User: Which surface of this Bacteroidota acylphosphatase does my antibody Fv cover?

Target: MIAYKIIVKGKVQGVFYRANTLQKAKSLKLNGTVCNLKNGDVLIIAEGLKKDLDELILWCKTGPRLAVVENVIVEDIKPQGFADFKITH

Starting heavy and light chains: VH: DVQLQESGPSLVKPSQTLSLTCSVTGDYVSVMSLSWIRKFPGNRLEYMGYVNLFDLPNYNPSLKSRISITRDTSKNQYYLDLNSVTTEDTATYYCANGNLKYWGQGTLVTVSA VL: DIVLTQSPATLSVTPGNSVSLSCRASQSVNENLHWYQQKSHESPRLLIKYVDERMSGIPSRFRGRGRGTRFRLSINSVETEDFGMYFCQQRNDDPETFGGGTKLEIK

In silico complex, binder last:
Amino acid sequence: MIAYKIIVKGKVQGVFYRANTLQKAKSLKLNGTVCNLKNGDVLIIAEGLKKDLDELILWCKTGPRLAVVENVIVEDIKPQGFADFKITH
Amino acid sequence: DVQLQESGPSLVKPSQTLSLTCSVTGDYVSVMSLSWIRKFPGNRLEYMGYVNLFDLPNYNPSLKSRISITRDTSKNQYYLDLNSVTTEDTATYYCANGNLKYWGQGTLVTVSA
Amino acid sequence: DIVLTQSPATLSVTPGNSVSLSCRASQSVNENLHWYQQKSHESPRLLIKYVDERMSGIPSRFRGRGRGTRFRLSINSVETEDFGMYFCQQRNDDPETFGGGTKLEIK
């Protein structure tokens, strides 16, 4: 088990990015959180198998249909032991 | 796009507390994890511990009773305190982000009477 | 603690030749093995994460391989800027540990 902090830059708030991230993460059996940042970006904390996390990152580069993703910044972090995947604040 | 810089005393007496500051600038520093690593004479590296983006610390067990890693988000500063130092704590001290991609320049701390 | 043993301790090479640096773990670290370079008077630089994933800006002459307990860093056609210390690191078990390093020096 590993974990990533993923920051998604661009026109990514108000476009259902968090809801679609939740759906994608659950389909990949990943745990963690997704929230909006004050600067307009989206923050994702995700943990699970590296292969599934890499797939999530690939999806994040596109996001939902209305999103305009300019950059995806990934940092390896220690797993926190999340039991599910949730939208947070 | 993240810059880190260590600061603090270069000389500390045995039994005192070694206190260092890591100043961080750049993108997303308010949601960052920070690690402290030291390099002993003879080129041995030791991972000392970290504080994660949720303010939860994790310390190397060899240091657990002596180490504290904290932060002040209003100043974008992180702090290392190492209590009851001995000459064996003489090392170059580095701060780095959580995945050790960005490092400070390092600061040599000598513990000597 | 997981002990990482790097060999050789020192590796002398003429620029243009290729080298391979070894890192062996006392128990499996799966793929959670990373490589750093440290030149004189500089901070460590993350070269490769998760065995074989080069960081942005790292030349393709640096290649990692391995799994479990045995890992290697290859440098094809060593350049003068490559001389310095190389460390492996595991992040599979706490505490995170580093190898003792390999010094790559000019022959």
């Amino acid at each position: 088990m590993i974990a990533y902090k993923i920051i998604v830059k661009g026109k990514v708030q108000g476009v259902f990015y968090r809801a679609n991230t939740l759906q994608k993460a659950k389909s990949l059996k990943l745990n963690g959180t997704v929230c909006n940042l004050k600067n307009g970006d989206v923050l994702i904390i995700a943990e699970g198998l590296k292969k599934d996390l890499d797939e999530l990152i690939l999806w994040c580069k596109t996001g939902p249909r209305l999103a305009v993703v300019e950059n995806v910044i990934v940092e390896d972090i220690k797993p926190q032991g999340f039991a599910d995947f949730k939208i947070t604040h | 796009d993240v810059q880190l810089q260590e600061s603090g005393p270069s000389l500390v007496k045995p039994s005192q507390t070694l206190s260092l500051t890591c100043s961080v600038t750049g993108d997303y520093v308010s949601v960052m994890s920070l690690s402290w690593i030291r390099k002993f004479p003879g080129n041995r590296l030791e991972y000392m511990g970290y504080v994660n983006l949720f303010d939860l610390p994790n310390y190397n067990p060899s240091l657990k009773s002596r180490i504290s890693i904290t932060r002040d988000t209003s100043k974008n500063q992180y702090y290392l305190d190492l209590n009851s130092v001995t000459t064996e704590d003489t090392a170059t001290y580095y701060c780095a982000n959580g995945n050790l991609k960005y490092w400070g320049q390092g600061t040599l701390v000598t513990v000597s009477a | 603690d997981i002990v990482l043993t790097q060999s050789p301790a020192t590796l002398s090479v003429t620029p243009g030749n290729s080298v391979s640096l070894s890192c062996r773990a006392s128990q499996s670290v799966n793929e959670n093995l990373h490589w750093y370079q440290q030149k004189s008077h500089e901070s460590p630089r993350l070269l490769i994460k998760y065995v074989d994933e080069r960081m942005s800006g790292i030349p393709s002459r640096f290649r990692g391989r391995g799994r479990g307990t045995r890992f290697r860093l290859s440098i094809n056609s060593v350049e003068t800027e490559d001389f310095g210390m190389y460390f492996c690191q595991q992040r599979n078990d706490d505490p995170e540990t580093f190898g003792g390093g390999t010094k790559l020096e000019i022959k």

Reply: It covers a stretch of the target's strands, including I7, K9, E75 and D76, the loop carrying K78, Q80 and F82, and a helix edge at K50. Numbering runs sequentially along each chain rather than by an antibody scheme, and I mark the binder's residues as heavy or light. All structures and binding effects here are computed estimates that still await experimental confirmation.

User: Does light Y50V strengthen or weaken the complex?

Reply: It is predicted to weaken it greatly. In CDR-L2, light Y50 lies against the target's I2, K50 and D76 and hydrogen-bonds to D76. The variant has no reliable modelled placement, plausibly because valine lacks both the reach and the hydroxyl. The starting design remains the current lead.

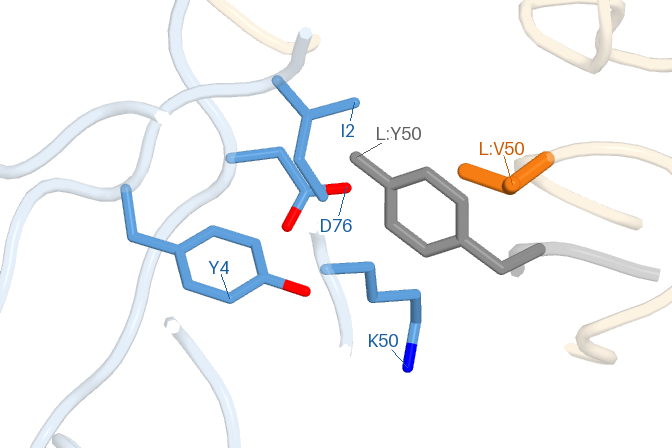
Light Y50V near target I2, Y4, K50 and D76, with the old side chain gray, the new one orange and target residues blue. Each close-up shows one of several predicted models, with close polar atoms joined by dashes; the text goes by what most predictions agree on, which may be fewer bonds.

User: Does heavy G98R improve recognition of the target?

Reply: No, predicted recognition worsens sharply. Heavy G98, in CDR-H3, hydrogen-bonds through its backbone to the target's E75. Arginine might seem suited to that acidic neighbor, but the complex becomes uncertain. A long side chain may not fit where the backbone approaches so closely.

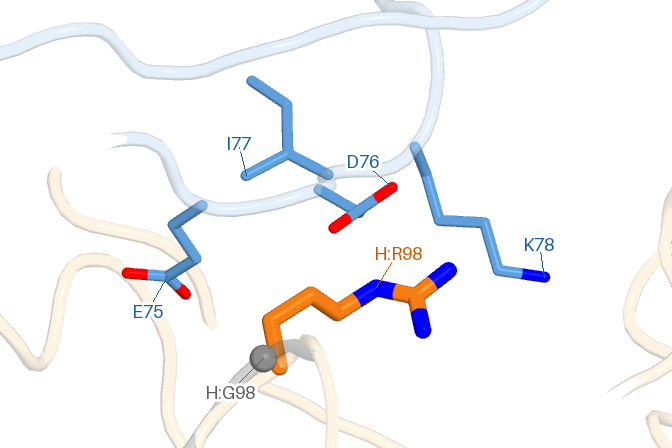
Heavy G98R, laid onto the earlier design's pose, with target E75, D76, I77 and K78.

User: What affinity change is expected for heavy N99S?

Reply: A predicted increase. This CDR-H3 position keeps its contact with the target's E75 and D76 and gains a backbone-to-backbone hydrogen bond with D76. The smaller serine probably lets the loop settle closer to the strand. This variant becomes the current lead.

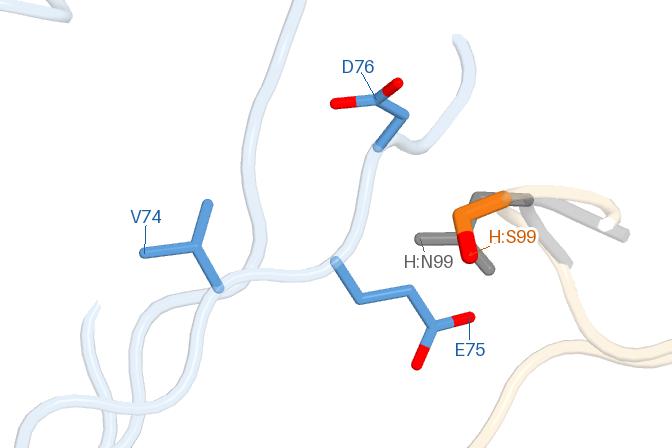
Heavy N99S beside target V74, E75 and D76.

User: Does heavy Y28W/Y50R reduce binding?

Reply: Yes, predicted binding falls steeply. Heavy Y28, in CDR-H1, rests on the target's I7, L37, D41 and I73 and hydrogen-bonds to D41, while heavy Y50, in CDR-H2, meets target K78. The variant cannot be placed reliably. Tryptophan may be too bulky, or arginine may repel the lysine, but this round cannot separate the two.

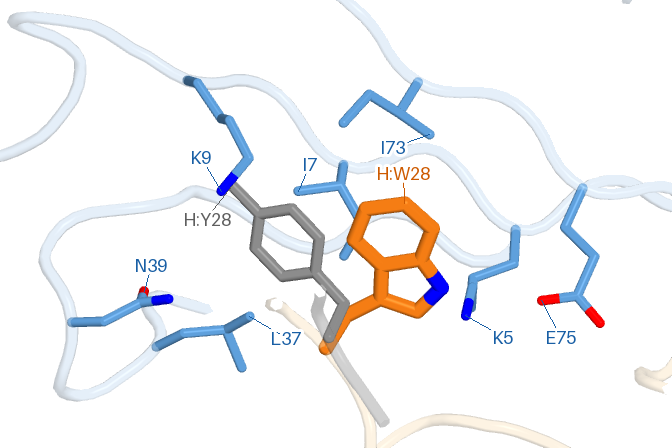
Heavy Y28W with target K5, I7, K9, L37, N39, I73 and E75.

User: Is heavy Y28L/N97Y worth synthesizing if I want tighter binding?

Reply: No, it is expected to bind worse. Leucine keeps only the target's I7 from the tyrosine's contacts. In CDR-H3, heavy N97 grazes target E75, and its replacement merely brushes K5 and E75. The backbone hydrogen bonds from heavy V31 to target K5 and heavy G98 to E75 also disappear. Light E53 moves away from the like-charged target D54, but any relief seems insufficient. Neither replacement can be blamed alone.

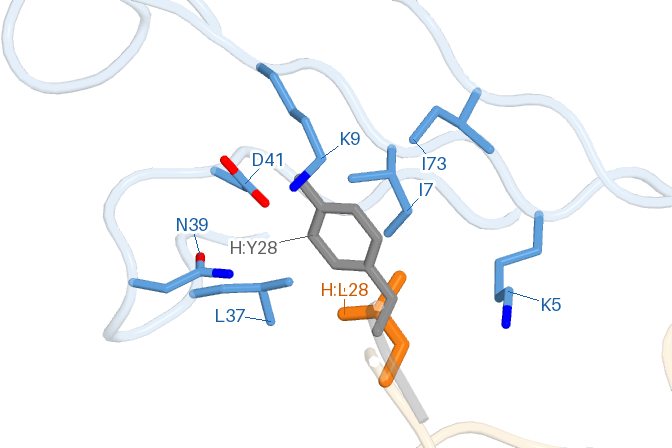
Heavy Y28L with target K5, I7, K9, L37, N39, D41 and I73.

User: Does heavy F54Y make the complex stronger or weaker?

Reply: Stronger, by prediction. In the current lead, this CDR-H2 phenylalanine touches only the target's F82, whereas tyrosine touches both Q80 and F82. It preserves the aromatic ring, and its polar tip may suit the neighboring glutamine, although no new hydrogen bond appears. The current lead now carries heavy F54Y/N99S.

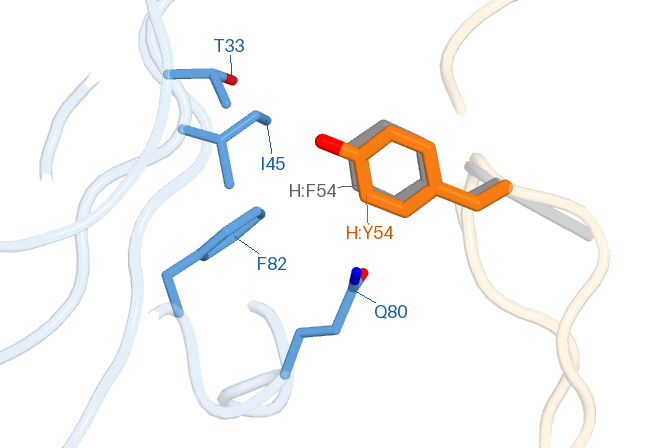
Heavy F54Y among target T33, I45, Q80 and F82.

User: Does heavy Y28I confer better recognition?

Reply: No, modelled recognition is far poorer. In the current lead, heavy Y28 covers the target's I7, L37 and I73 and hydrogen-bonds to K9 and D41. With isoleucine, no dependable binding arrangement emerges. It is hydrophobic, but presumably too short to span the patch, and its side chain cannot form hydrogen bonds.

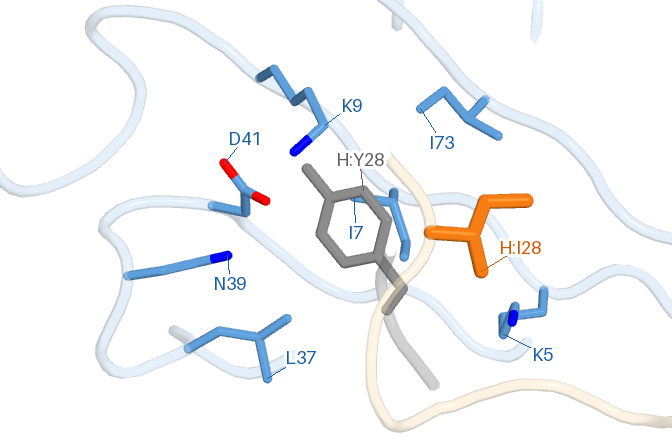
Heavy Y28I with target K5, I7, K9, L37, N39, D41 and I73.

User: How is affinity expected to change with heavy Y28F?

Reply: A large decrease is predicted. The ring still lies against the target's I7, K9 and I73, but the hydrogen bonds to K9 and D41 are gone, as is the L37 contact. Since only the hydroxyl is removed, the comparison suggests that this polar group matters greatly.

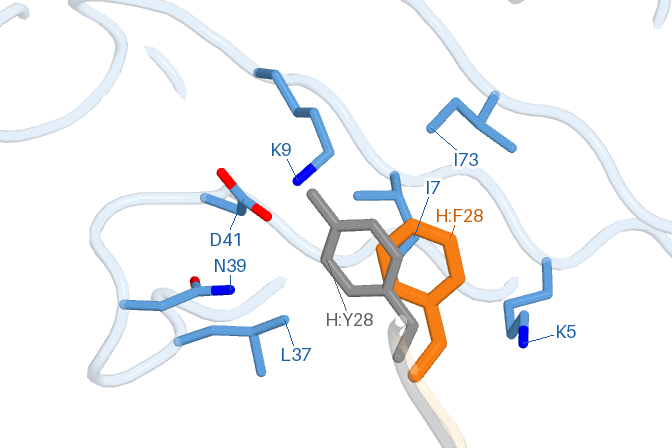
Heavy Y28F with target K5, I7, K9, L37, N39, D41 and I73.

User: Does heavy L53P lower binding to the target?

Reply: Yes, by a wide computed margin. Heavy L53, in CDR-H2, makes a hydrophobic contact with the target's I45, and the proline variant has no trustworthy placement. Proline restricts the backbone and removes its amide hydrogen, so it may distort a loop that also meets target Q80 and F82.

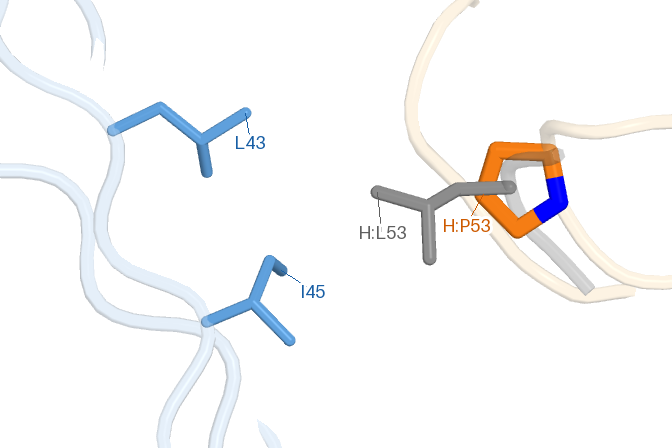
Heavy L53P next to target L43 and I45.

User: Would heavy Y28G be worth making for tighter binding?

Reply: No, it is predicted to bind much worse. Glycine only skims the target's K5, giving up the tyrosine's hydrophobic contacts and its hydrogen bonds to K9 and D41. With no side chain, it likely leaves that patch uncovered.

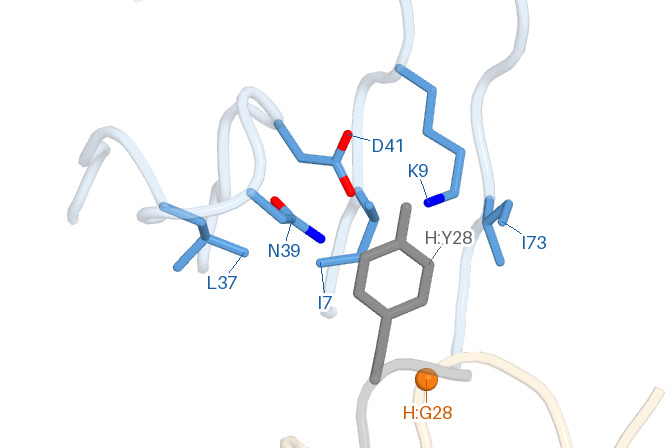
Heavy Y28G with target I7, K9, L37, N39, D41 and I73.

User: Does light Y50N strengthen or weaken the complex?

Reply: It weakens the modelled complex severely, leaving the binding arrangement unresolved. Asparagine can form hydrogen bonds, but probably cannot span the target's I2, K50 and D76 as tyrosine does. Together with the valine result, this suggests that neither a small polar nor a small hydrophobic side chain is enough.

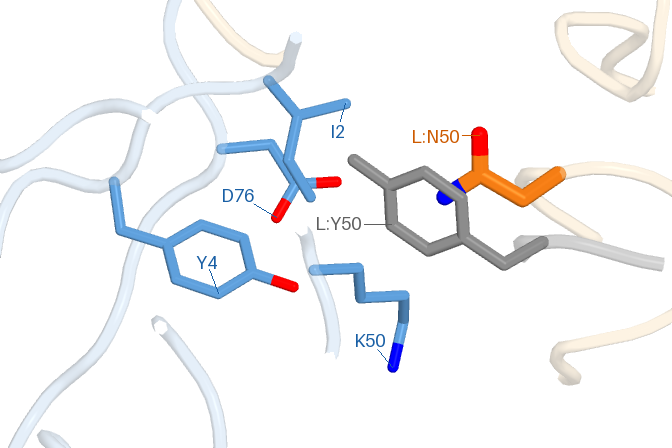
Light Y50N near target I2, Y4, K50 and D76.

User: Is recognition improved by heavy S99T?

Reply: No, it is predicted to deteriorate badly. Serine sits against the target's E75 and D76, with its backbone bonded to that of D76, while the threonine variant cannot be positioned with confidence. Because the larger asparagine is tolerated, the trouble may be threonine's branching next to the backbone rather than size alone.

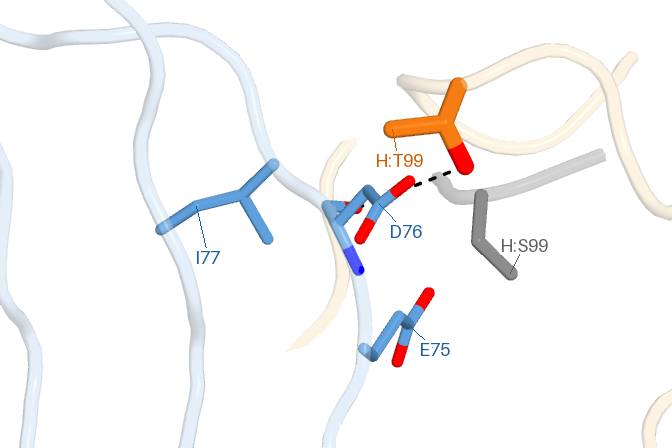
Heavy S99T beside target E75, D76 and I77.

User: What is the expected affinity change for heavy Y50Q/G98S?

Reply: An increase, in the prediction. Heavy S98 keeps the backbone hydrogen bond to the target's E75, adds a bond to the backbone of D76 and touches I77. Heavy Q50 maintains contact with target K78, which heavy Y47 and N58 now meet too, while heavy L53 leaves target I45. A small polar group may suit the strand edge, and glutamine may let the lysine nestle in, but neither replacement is isolated. Both join the current lead.

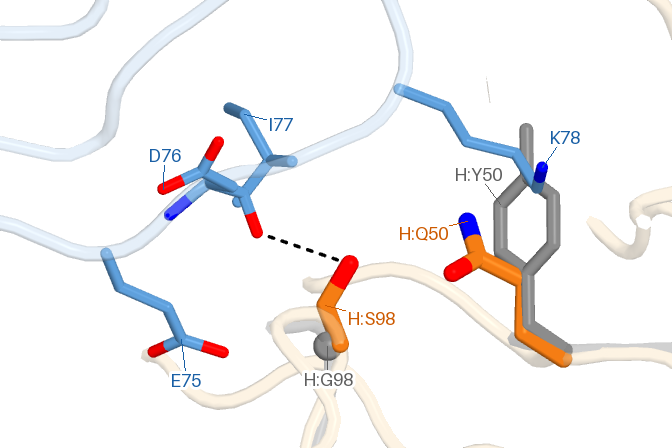
Heavy Y50Q/G98S with target E75, D76, I77 and K78.

User: Does heavy Y54Q reduce binding?

Reply: Yes, computed binding drops. Glutamine forms a hydrogen bond to the target's Q80, and heavy L53 regains target I45, but the ring's contact with Q80 and F82 is lost. Aromatic packing against F82 appears to be worth more than those gains.

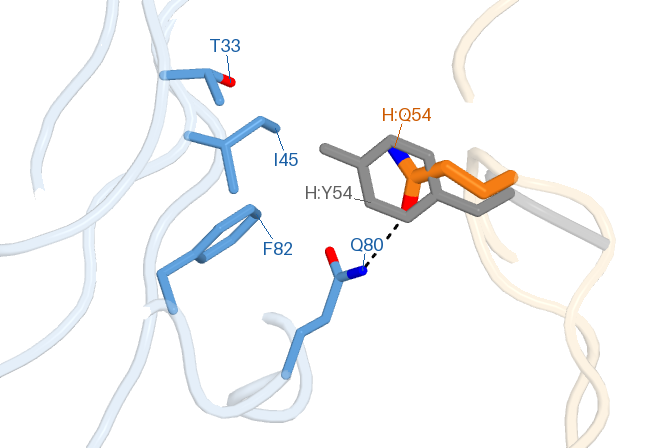
Heavy Y54Q among target T33, I45, Q80 and F82.

User: Is heavy Q50N worth synthesizing for a tighter binder?

Reply: No, much weaker binding is expected. Asparagine has the same amide as glutamine but is one carbon shorter, and it hardly reaches the target's K78. Heavy Y47 and N58 lose that lysine as well. Since tyrosine and glutamine both reach K78, length seems important here.

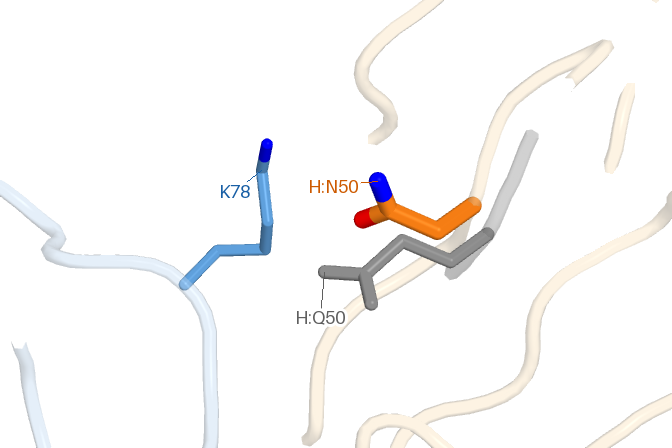
Heavy Q50N beside target K78.

User: Does heavy S99K strengthen the complex or weaken it?

Reply: The prediction is a major weakening. Serine lies against the target's D76, bonded backbone to backbone, and lysine yields no credible placement despite the acids nearby. Its long side chain may disrupt that close approach, so the current lead stays unchanged.

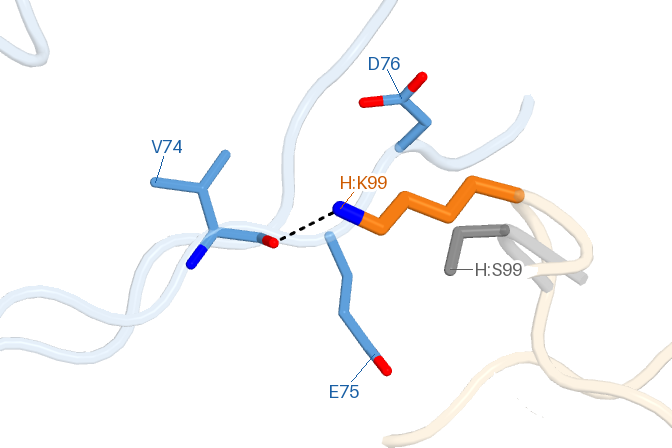
Heavy S99K beside target V74, E75 and D76.

User: Which design comes out best overall?

Reply: The one carrying heavy Y50Q/F54Y/G98S/N99S, with the light chain unchanged. It is predicted to bind far better than the starting design, and its interface is modelled with confidence.

Final heavy and light chains: VH: DVQLQESGPSLVKPSQTLSLTCSVTGDYVSVMSLSWIRKFPGNRLEYMGQVNLYDLPNYNPSLKSRISITRDTSKNQYYLDLNSVTTEDTATYYCANSSLKYWGQGTLVTVSA VL: DIVLTQSPATLSVTPGNSVSLSCRASQSVNENLHWYQQKSHESPRLLIKYVDERMSGIPSRFRGRGRGTRFRLSINSVETEDFGMYFCQQRNDDPETFGGGTKLEIK

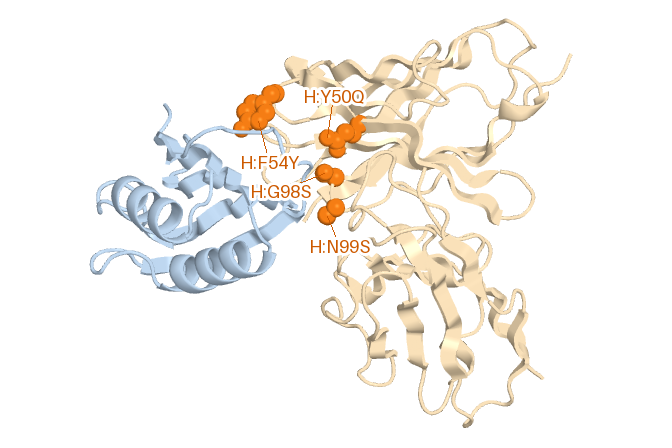
The whole final complex, with the target pale blue, the binder pale orange and the side chains that differ from the start as orange spheres.

User: What does this target want from a binder?

Reply: The predictions favor tyrosines with both a broad ring and a hydrogen-bonding tip: heavy Y28 over the target's I7, K9, L37 and D41, and light Y50 across its I2, K50 and D76. Heavy 54 favors an aromatic ring against target Q80 and F82, with tyrosine the best of those tried.

Along target E75 to I77, they favor small, unbranched residues that permit backbone hydrogen bonds: serine at heavy 99 and, as tested alongside heavy Q50, at heavy 98. Heavy 50 needs enough length to reach target K78. Salt bridges complete the modelled interface, though no round tests them directly: light K49 and R91 pair with target D76, light E53 with target K50, and light D94 and E96 with target K78.

The predictions argue against shrinking heavy Y28 or light Y50, removing the heavy Y28 hydroxyl, or placing proline at heavy 53 or threonine at heavy 99. They also disfavor long, positively charged side chains at heavy 98 and 99, however inviting the nearby acids look.